# Side-chain substitutions in a nanobody against RaiA

The target was the archaeal ribosome-associated translation inhibitor RaiA.

Target sequence: MEEESRKLGGNIELSGFRDIDSSSMIVLKKIIGNHARRISELAKKMENLHIILKPIHQREKSEKYEVHAKVLDGGKVYASEAVDRNLFVAIDDVLKRVQREME

Starting nanobody, numbered sequentially along the chain: EVQLVESGGGVVQPGGSLRLSCAASGFTVSDSVMYWYRQAAGIERELIAYITSSGSTKYVDSVKGRFTISRDNSENTMYLQMNSLRAEDTGLYYCARSPFLWRVDGGIEADPDHWGQGTLVTVSS

A model of the two together, with the target as the first chain:
């Protein structure tokens, strides 16, 4: 059996996170980084993991986070979305969903 | 276990050259984002250069044109060739690695998870 090195080194791109406080960003990066390692194991070569936080609609006077994830793996695209009042839950959920799409 | 060991530091006159080495074990340098940082006395470490898994390189303006980052995959080693050294380049030089290149709202964010212990470069006349 041939031992191969792990195929890491891809991009993690976050869009729409400009207004998230720095302490929350530290936690988010840990959650996202752990998921990115698992996604890299499922992929042939993960080129990009893109997470998009959609703008919040102030007029409705409720706050839910809508997040989208997209994985680019050797030209193939996997995508998912999740909504939750808790940003960390929404991020964890969207990343679990995209992993299921890759199986 | 991931380990990074820097070497090649020393004392050199202004205008001189040094080549730093970062020997890696526990991972493959070409499968990661690799960084060089430096730390002058009394100052926080500053990122000076990085090389991506694809081989793309970036430098801060203060070293651009003078320093060159490279790697040798057969030796699992990253290098920093430092030319035209100045007194302001004096400091501890660290290599570091990250499994991914982070981009947050268009900005590159270095997020190393492992560091070497540093190698001292002294530029003095």
């Amino acid at each position: 059996m041939e031992e191969e090195s792990r195929k890491l080194g891809g991009n993690i791109e976050l869009s729409g996170f400009r207004d998230i406080d720095s302490s929350s960003m530290i936690v988010l990066k840990k959650i996202i980084g752990n998921h990115a390692r698992r996604i890299s194991e499922l992929a042939k070569k993960m080129e990009n993991l893109h997470i998009i936080l959609k703008p919040i609609h102030q007029r409705e006077k409720s706050e839910k986070y809508e997040v989208h994830a997209k994985v680019l793996d050797g030209g193939k695209v996997y995508a998912s979305e999740a909504v939750d009042r808790n940003l960390f839950v929404a991020i964890d959920d969207v990343l679990k969903r995209v992993q299921r799409e890759m199986e | 276990e991931v380990q990074l060991v820097e070497s090649g530091g020393g004392v050199v006159q202004p205008g001189g050259s040094l080549r730093l080495s970062c020997a890696a074990s526990g991972f493959t340098v070409s499968d990661s984002v690799m960084y060089w940082y430096r730390q002058a006395a009394g100052i926080e470490r500053e990122l000076i250069a990085y090389i991506t898994s694809s081989g793309s390189t970036k430098y801060v303006d203060s070293v651009k044109g003078r320093f060159t980052i490279s790697r040798d995959n057969s030796e699992n080693t990253m290098y920093l060739q430092m030319n035209s050294l100045r007194a302001e380049d004096t400091g501890l030089y660290y290599c570091a690695r990250s499994p991914f290149l982070w981009r947050v709202d268009g900005g590159i964010e270095a997020d190393p998870d492992h560091w070497g212990q540093g190698t001292l470069v002294t530029v003095s006349s």

All structures and binding effects described here were predicted by computation, not measured in a laboratory.

## Round 1: D31->Y/P99->E

In a word, predicted binding after D31->Y/P99->E was better. In the binder's CDR1, Y31 rested against target R6 and K7, and its backbone hydrogen bond moved from target G9 to L8. In CDR3, E99 kept proline's contacts with target L8 and G9 and formed a salt bridge to target R37, while binder D113 lost its bridge to that arginine. Either substitution could have supplied the gain, and both were carried into the current lead.

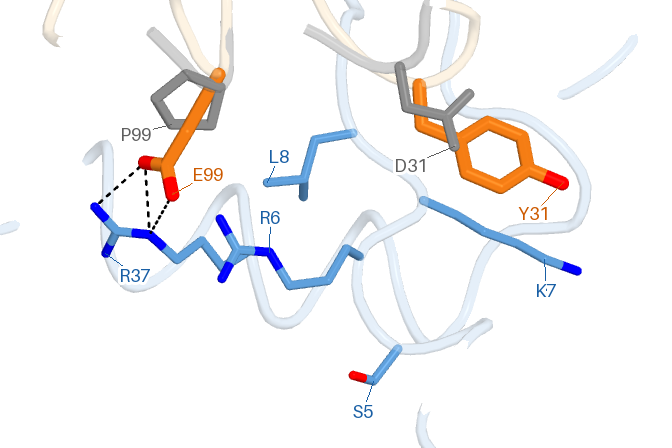
D31->Y/P99->E, with old side chains in gray, new ones in orange and target S5, R6, K7, L8 and R37 in blue. The close-ups each come from a single predicted structure, whose polar contacts are dashed; a bond that most other predictions lack is treated as absent in the text.

## Round 2: T52->L

Predicted affinity for the target after T52->L improved. Threonine and leucine at this CDR2 position both only grazed target G9 and N11, although binder E99 now also packed against target R37. The local contacts did not explain the gain. L52 joined the current lead.

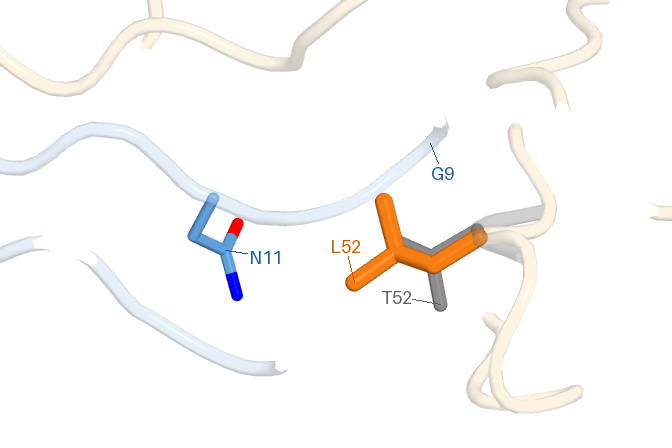
T52->L beside target G9 and N11.

## Round 3: E99->K

Checked in silico, E99->K looked like a major downgrade. Lysine preserved the packing against target L8 and R37 and the backbone hydrogen bond with G9, but it put a positive charge beside the arginine where a salt bridge had been. With the other contacts intact, the change from attraction to repulsion was the likely cause. The current lead kept E99.

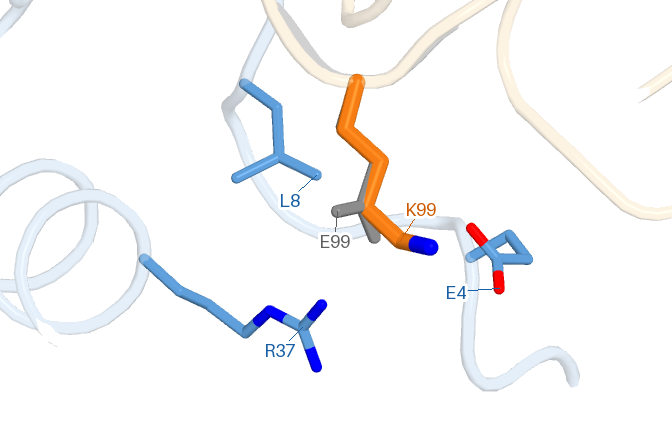
E99->K with target E4, L8 and R37.

## Round 4: F100->L

Summed up briefly, the prediction for F100->L was far worse. The CDR3 phenylalanine had reached target L8, I12 and M46, along with A36 and R37 on a helix. Leucine touched only target G10 and I12, and binder E99 lost its packing against R37. Hydrophobic character alone was apparently no substitute for the ring's broad reach, and F100 stayed.

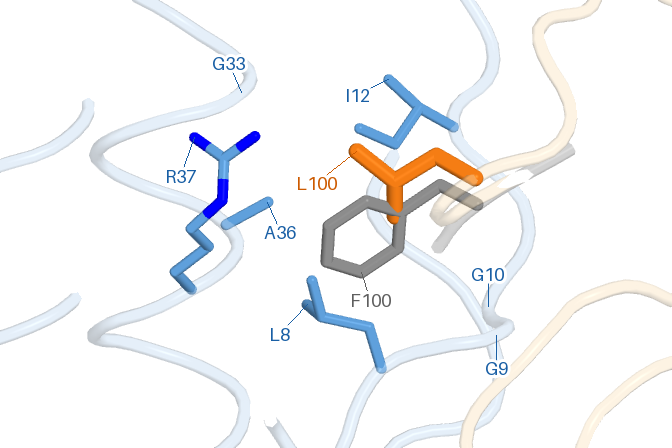
F100->L among target L8, G10, I12, A36 and R37.

## Round 5: G26->Y/E99->I

Modelled affinity after G26->Y/E99->I was sharply reduced. Binder position 26, in CDR1, merely brushed target E4 before and after. Isoleucine at 99 held on to target L8 and G9 but gave up both the packing and the salt bridge with R37. That loss was the more plausible cause, although the paired change left it unproven. Neither substitution was kept.

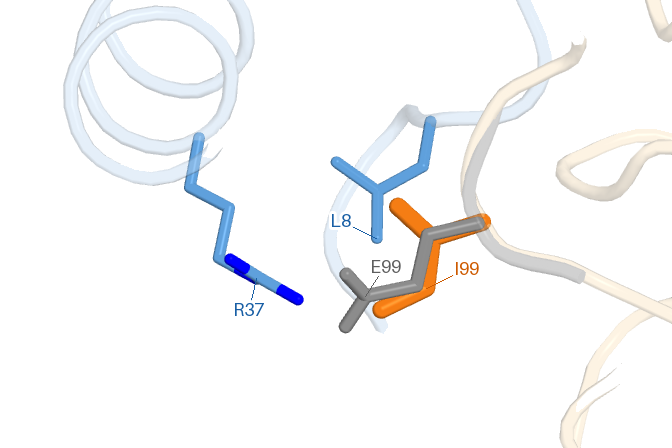
E99->I with target L8 and R37.

## Round 6: Y31->D/L101->F

On computational inspection, Y31->D/L101->F looked like a large step down. Returning to aspartate removed the tyrosine's contacts along target S5 to L8, and binder V33 and S53 lost contacts with target G9. In CDR3, F101 retained the backbone hydrogen bonds to target G10 and I12 and added packing against N11. A looser hold on the target loop may have been responsible, though the new ring could also have contributed. The current lead was unchanged.

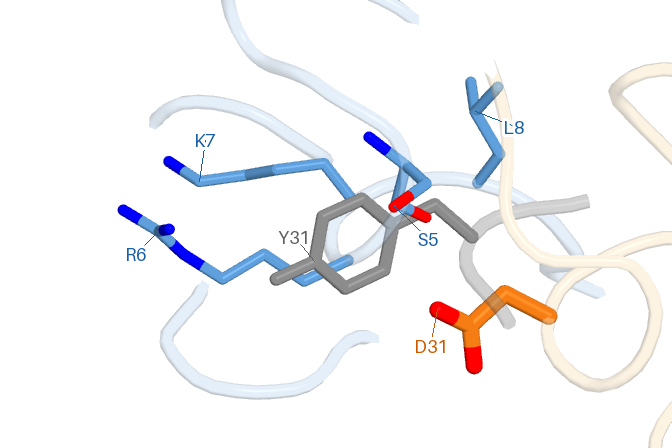
Y31->D alongside target S5, R6, K7 and L8.

## Round 7: S54->E/D105->L

The short verdict on S54->E/D105->L was much weaker predicted binding. Binder D105, in CDR3, had paired its backbone with target L14, lain against S15, F17 and R18, and hydrogen-bonded to the backbone of G16, F17 and R18. A carboxylate suits such a loop because it can accept bonds from several amide groups at once. Leucine cannot, and it kept only the packing against R18. In CDR2, E54 lost serine's faint contact with target K45. The damage probably centred on position 105, and both substitutions were dropped.

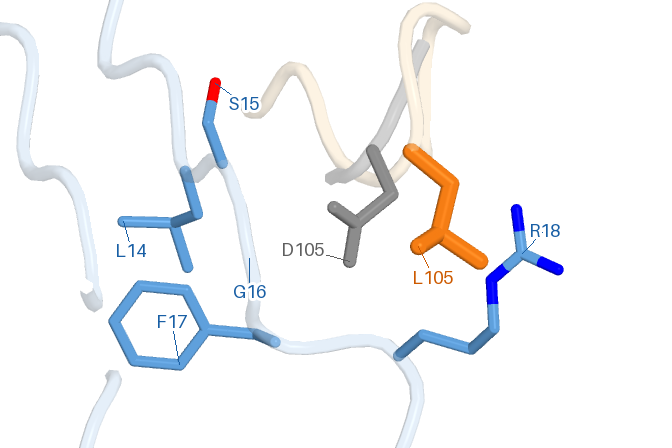
D105->L with target L14, S15, G16, F17 and R18.

## Round 8: S53->E

Computed affinity after S53->E fell steeply. The CDR2 serine had hydrogen-bonded to the backbone of target L8 and G9 and made a further main-chain bond with G9. Glutamate lost all of these and simply lay against G9. It is longer than serine and, when charged, cannot donate a hydrogen bond, which probably made it a poor partner for this stretch of backbone. The current lead retained S53.

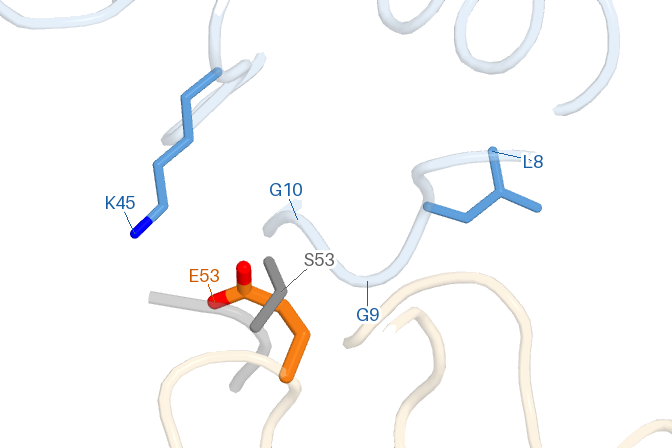
S53->E near target L8, G9, G10 and K45.

## Round 9: L101->T/D105->Q

Examined in silico, L101->T/D105->Q looked like a severe downgrade. Binder T101 preserved the backbone bonds with target G10 and I12 and gained contact with N11. Binder Q105 kept the backbone bond with target L14 and the packing against R18, but lost the hydrogen bonds into the G16 to R18 loop. This suggested that a longer, neutral polar group could not replace aspartate, although the two effects were not separated. The pair was discarded.

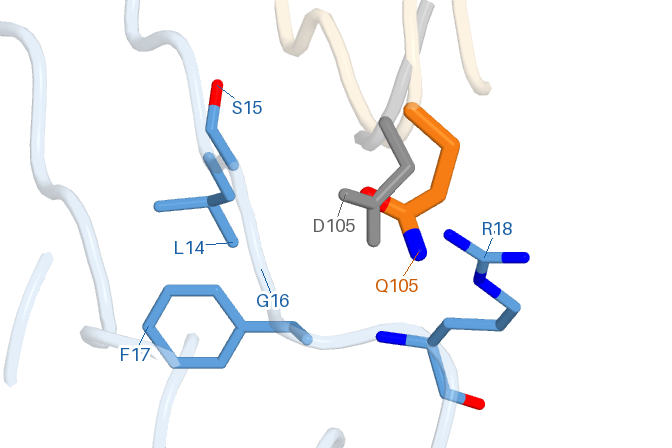
D105->Q beside the target segment from L14 to R18.

## Round 10: Y31->V/S53->G

In one word, the prediction for Y31->V/S53->G was worse. Valine retained contact with target K7 and the backbone bond with L8 but no longer reached S5 or R6. Glycine, lacking a side chain, kept only its main-chain bond with target G9. Both changes thinned the contact with the same target loop, so either could have been at fault. Neither entered the current lead.

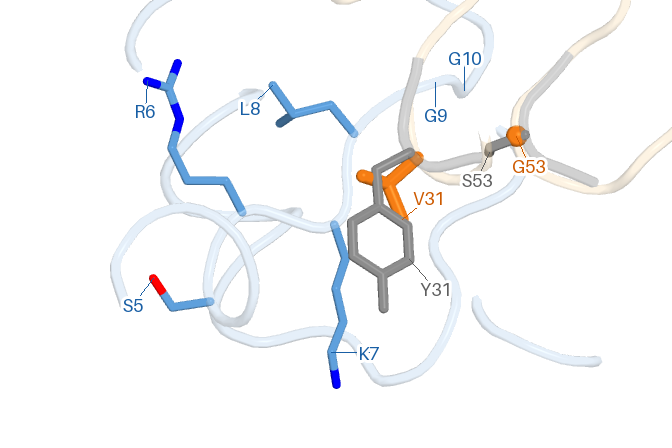
Y31->V/S53->G along target S5 to G10.

## Round 11: Y31->Q/D105->L

Expected affinity after Y31->Q/D105->L was reduced. Like valine, binder Q31 held target K7 and L8 while losing S5 and R6, and binder L105 again touched only target R18. The decline was smaller than in round 7, which shared D105->L, so the accompanying substitutions seemed to matter as well. The current lead stood.

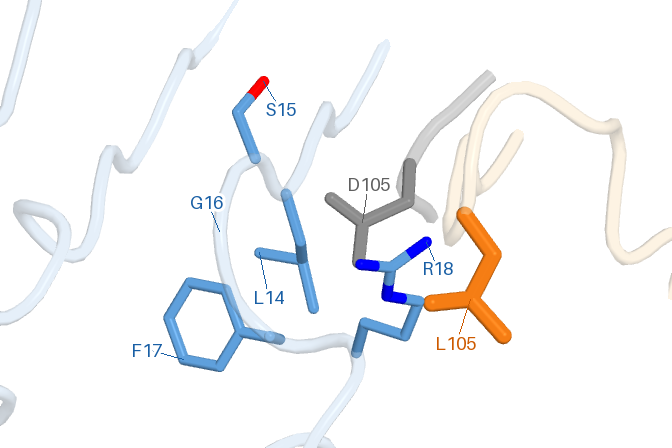
D105->L against target L14 to R18.

## Round 12: E99->V/L101->F

Checked by computation, E99->V/L101->F looked like a much poorer binder. Valine still packed against target L8 but lost the backbone bond with G9 and its contacts with R37. Binder Y31 and S53 also lost hydrogen bonds to target L8, while F101 made the same backbone bonds as leucine. The result was consistent with a need for glutamate at 99, without clearing F101. Both substitutions were set aside.

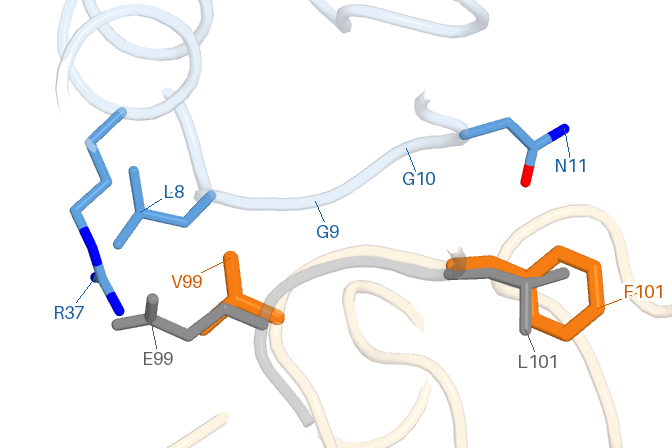
E99->V/L101->F with target L8, G9, G10, N11 and R37.

## Round 13: S53->N/R103->T

Put in a word, modelled binding after S53->N/R103->T was better. Binder N53 hydrogen-bonded to the backbone of target L8 and M46, kept the main-chain bond with G9, and packed against L8, G9 and K45. Its amide, able both to donate and to accept hydrogen bonds, thus linked two target loops. In CDR3, T103 preserved arginine's contacts with target I12, E13 and L14 and added a hydrogen bond to N11.

Nearby, binder S54 gained packing against target E47, and binder L101 against target N11. Neither substitution could be credited alone, and both passed into the current lead.

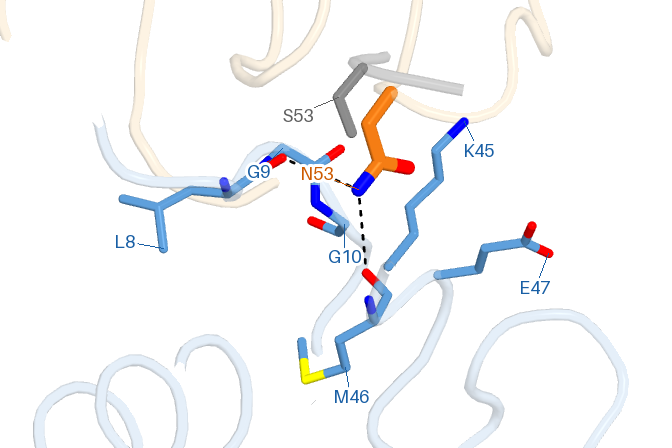
S53->N with target L8, G9, G10, K45, M46 and E47.

## Round 14: G26->D/L101->I

Predicted affinity after G26->D/L101->I was greatly reduced. Binder position 26 lost a marginal contact with target E3, while I101 reproduced leucine's contacts with target G10, N11 and I12. Elsewhere, binder N53 stopped packing against target K45. These small changes did not account for so large a decline. The current lead remained as it was.

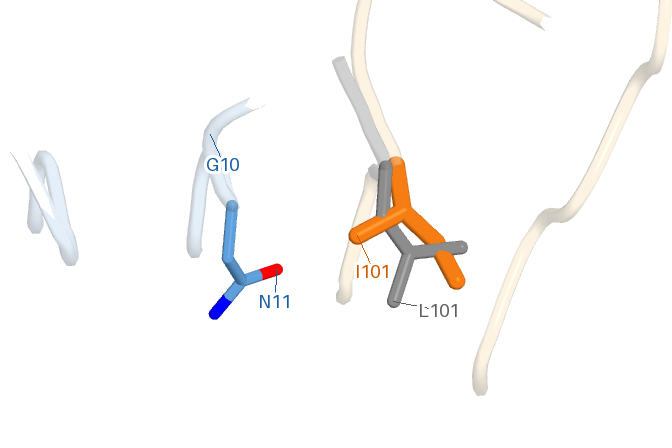
L101->I beside target G10 and N11.

## Round 15: L52->W

Assessed in silico, L52->W looked like a major downgrade. Tryptophan skimmed target G9 and N11 just as leucine had, so the contacts offered no explanation. The bulky ring may have been hard to accommodate in this part of CDR2. L52 was retained.

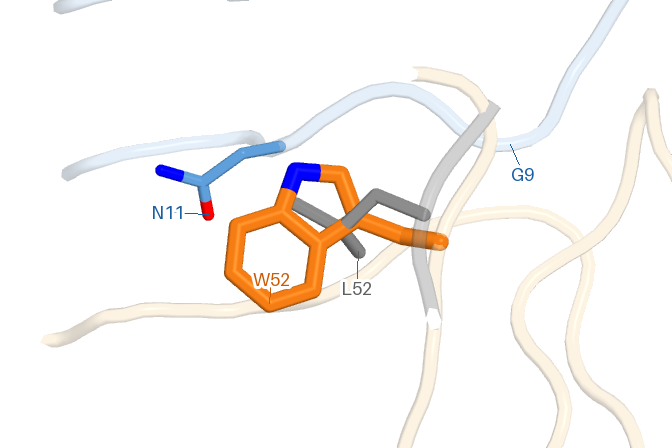
L52->W near target G9 and N11.

## Round 16: Y31->L/V33->S

In brief, the computed outcome of Y31->L/V33->S was far worse. In CDR1, leucine lost the tyrosine's hold on target R6, K7 and L8, while S33 exchanged valine's packing against target G9 for a hydrogen bond to N11. The nanobody shifted on the target, and binder N53 lost its hydrogen bonds with target L8 and G9. One or both of the replaced residues probably helped to seat the binder, and both stayed in the current lead.

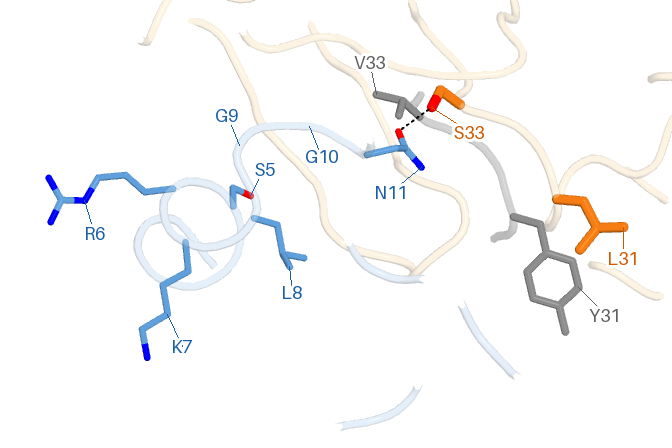
Y31->L/V33->S along target S5 to N11.

## Round 17: N53->S/E99->R

Modelled affinity after N53->S/E99->R dropped sharply. Serine reduced the asparagine's network to a hydrogen bond with the backbone of target G9. Binder R99 lost glutamate's packing and backbone bond and set a positive charge near target R37. The apparent repulsion echoed round 3, although the loss at position 53 could have added to it. Neither change was adopted.

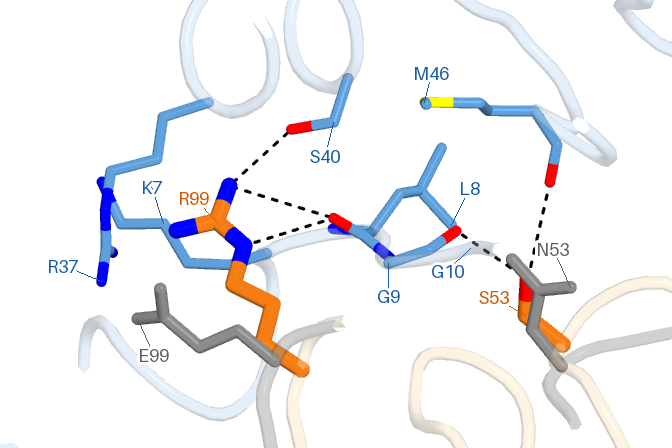
N53->S/E99->R with target L8, G9, R37 and M46.

## Round 18: L52->F

Checked in silico, L52->F looked like a large step backward. Phenylalanine packed against target G10 and N11, where leucine had hardly touched the target, but binder L101 lost its own contact with N11. Together with the tryptophan result, this suggested that an aromatic ring fitted poorly here even when it made new contacts. The current lead kept leucine.

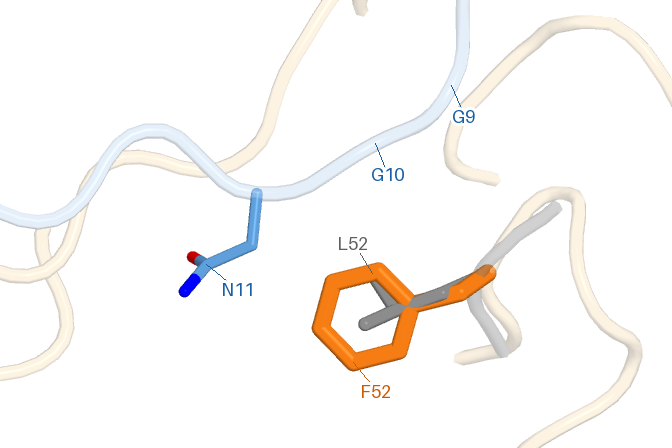
L52->F beside target G9, G10 and N11.

## Round 19: F100->D

In a single word, predicted binding after F100->D was worse. Aspartate kept contact with target I12 and hydrogen-bonded to the backbone of G9 and G10, but lost the ring's packing against L8, G10, A36, R37 and M46. The new bonds may explain why the penalty was milder than for leucine, although the two were compared with different leads. F100 was retained.

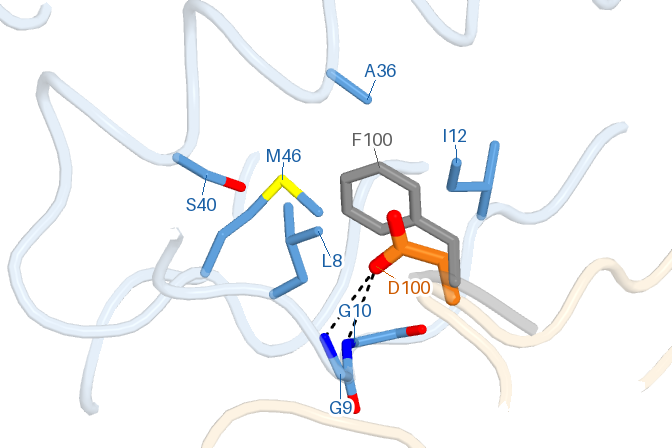
F100->D among target L8, G9, G10, I12, A36 and M46.

## The final design

The best design was the lead from round 13, carrying D31->Y/T52->L/S53->N/P99->E/R103->T. It was predicted to bind far better than the starting nanobody, and its interface was modelled with confidence.

Final sequence: EVQLVESGGGVVQPGGSLRLSCAASGFTVSYSVMYWYRQAAGIERELIAYILNSGSTKYVDSVKGRFTISRDNSENTMYLQMNSLRAEDTGLYYCARSEFLWTVDGGIEADPDHWGQGTLVTVSS

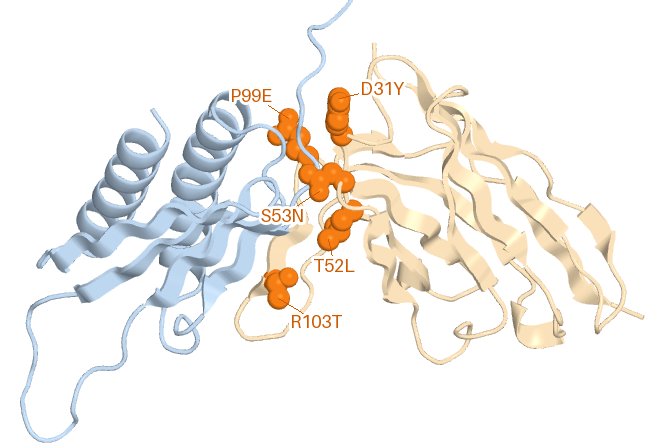
The whole final complex, with the target in pale blue, the binder in pale orange and side chains that differ from the start as orange spheres.

## What the predictions favored

The predictions favored a CDR3 that paired its backbone with target G9, G10, I12 and L14, with an acidic residue at each end of that stretch. Binder E99 met target R37, and binder D105 bonded to the backbone of target G16 to R18. Between them, aromatic F100 spanned the surface around target L8, I12, A36 and M46, while L101 and T103 contacted target N11. Binder W102 lay against target I12, L14 and the helix, V104 touched target L14, and E109 formed a salt bridge with target K29, but these three were never varied.

In CDR1 and CDR2, the favored residues held the target loop from R6 to G9: tyrosine at binder position 31 for broad packing, valine at 33, and asparagine at 53 to hydrogen-bond with exposed backbone. Leucine was preferred at 52, for reasons the contacts left unclear.

The clearest things to avoid in the binder, each shown by a single substitution, were lysine at 99, leucine or aspartate in place of the ring at 100, glutamate at 53 and aromatic bulk at 52. Designs that replaced binder G26, Y31, L101 or D105 also consistently fared worse, though always with a second change present. Overall, the predictions favored side chains that matched the local charge and shape while preserving the hydrogen bonds to the target's backbone.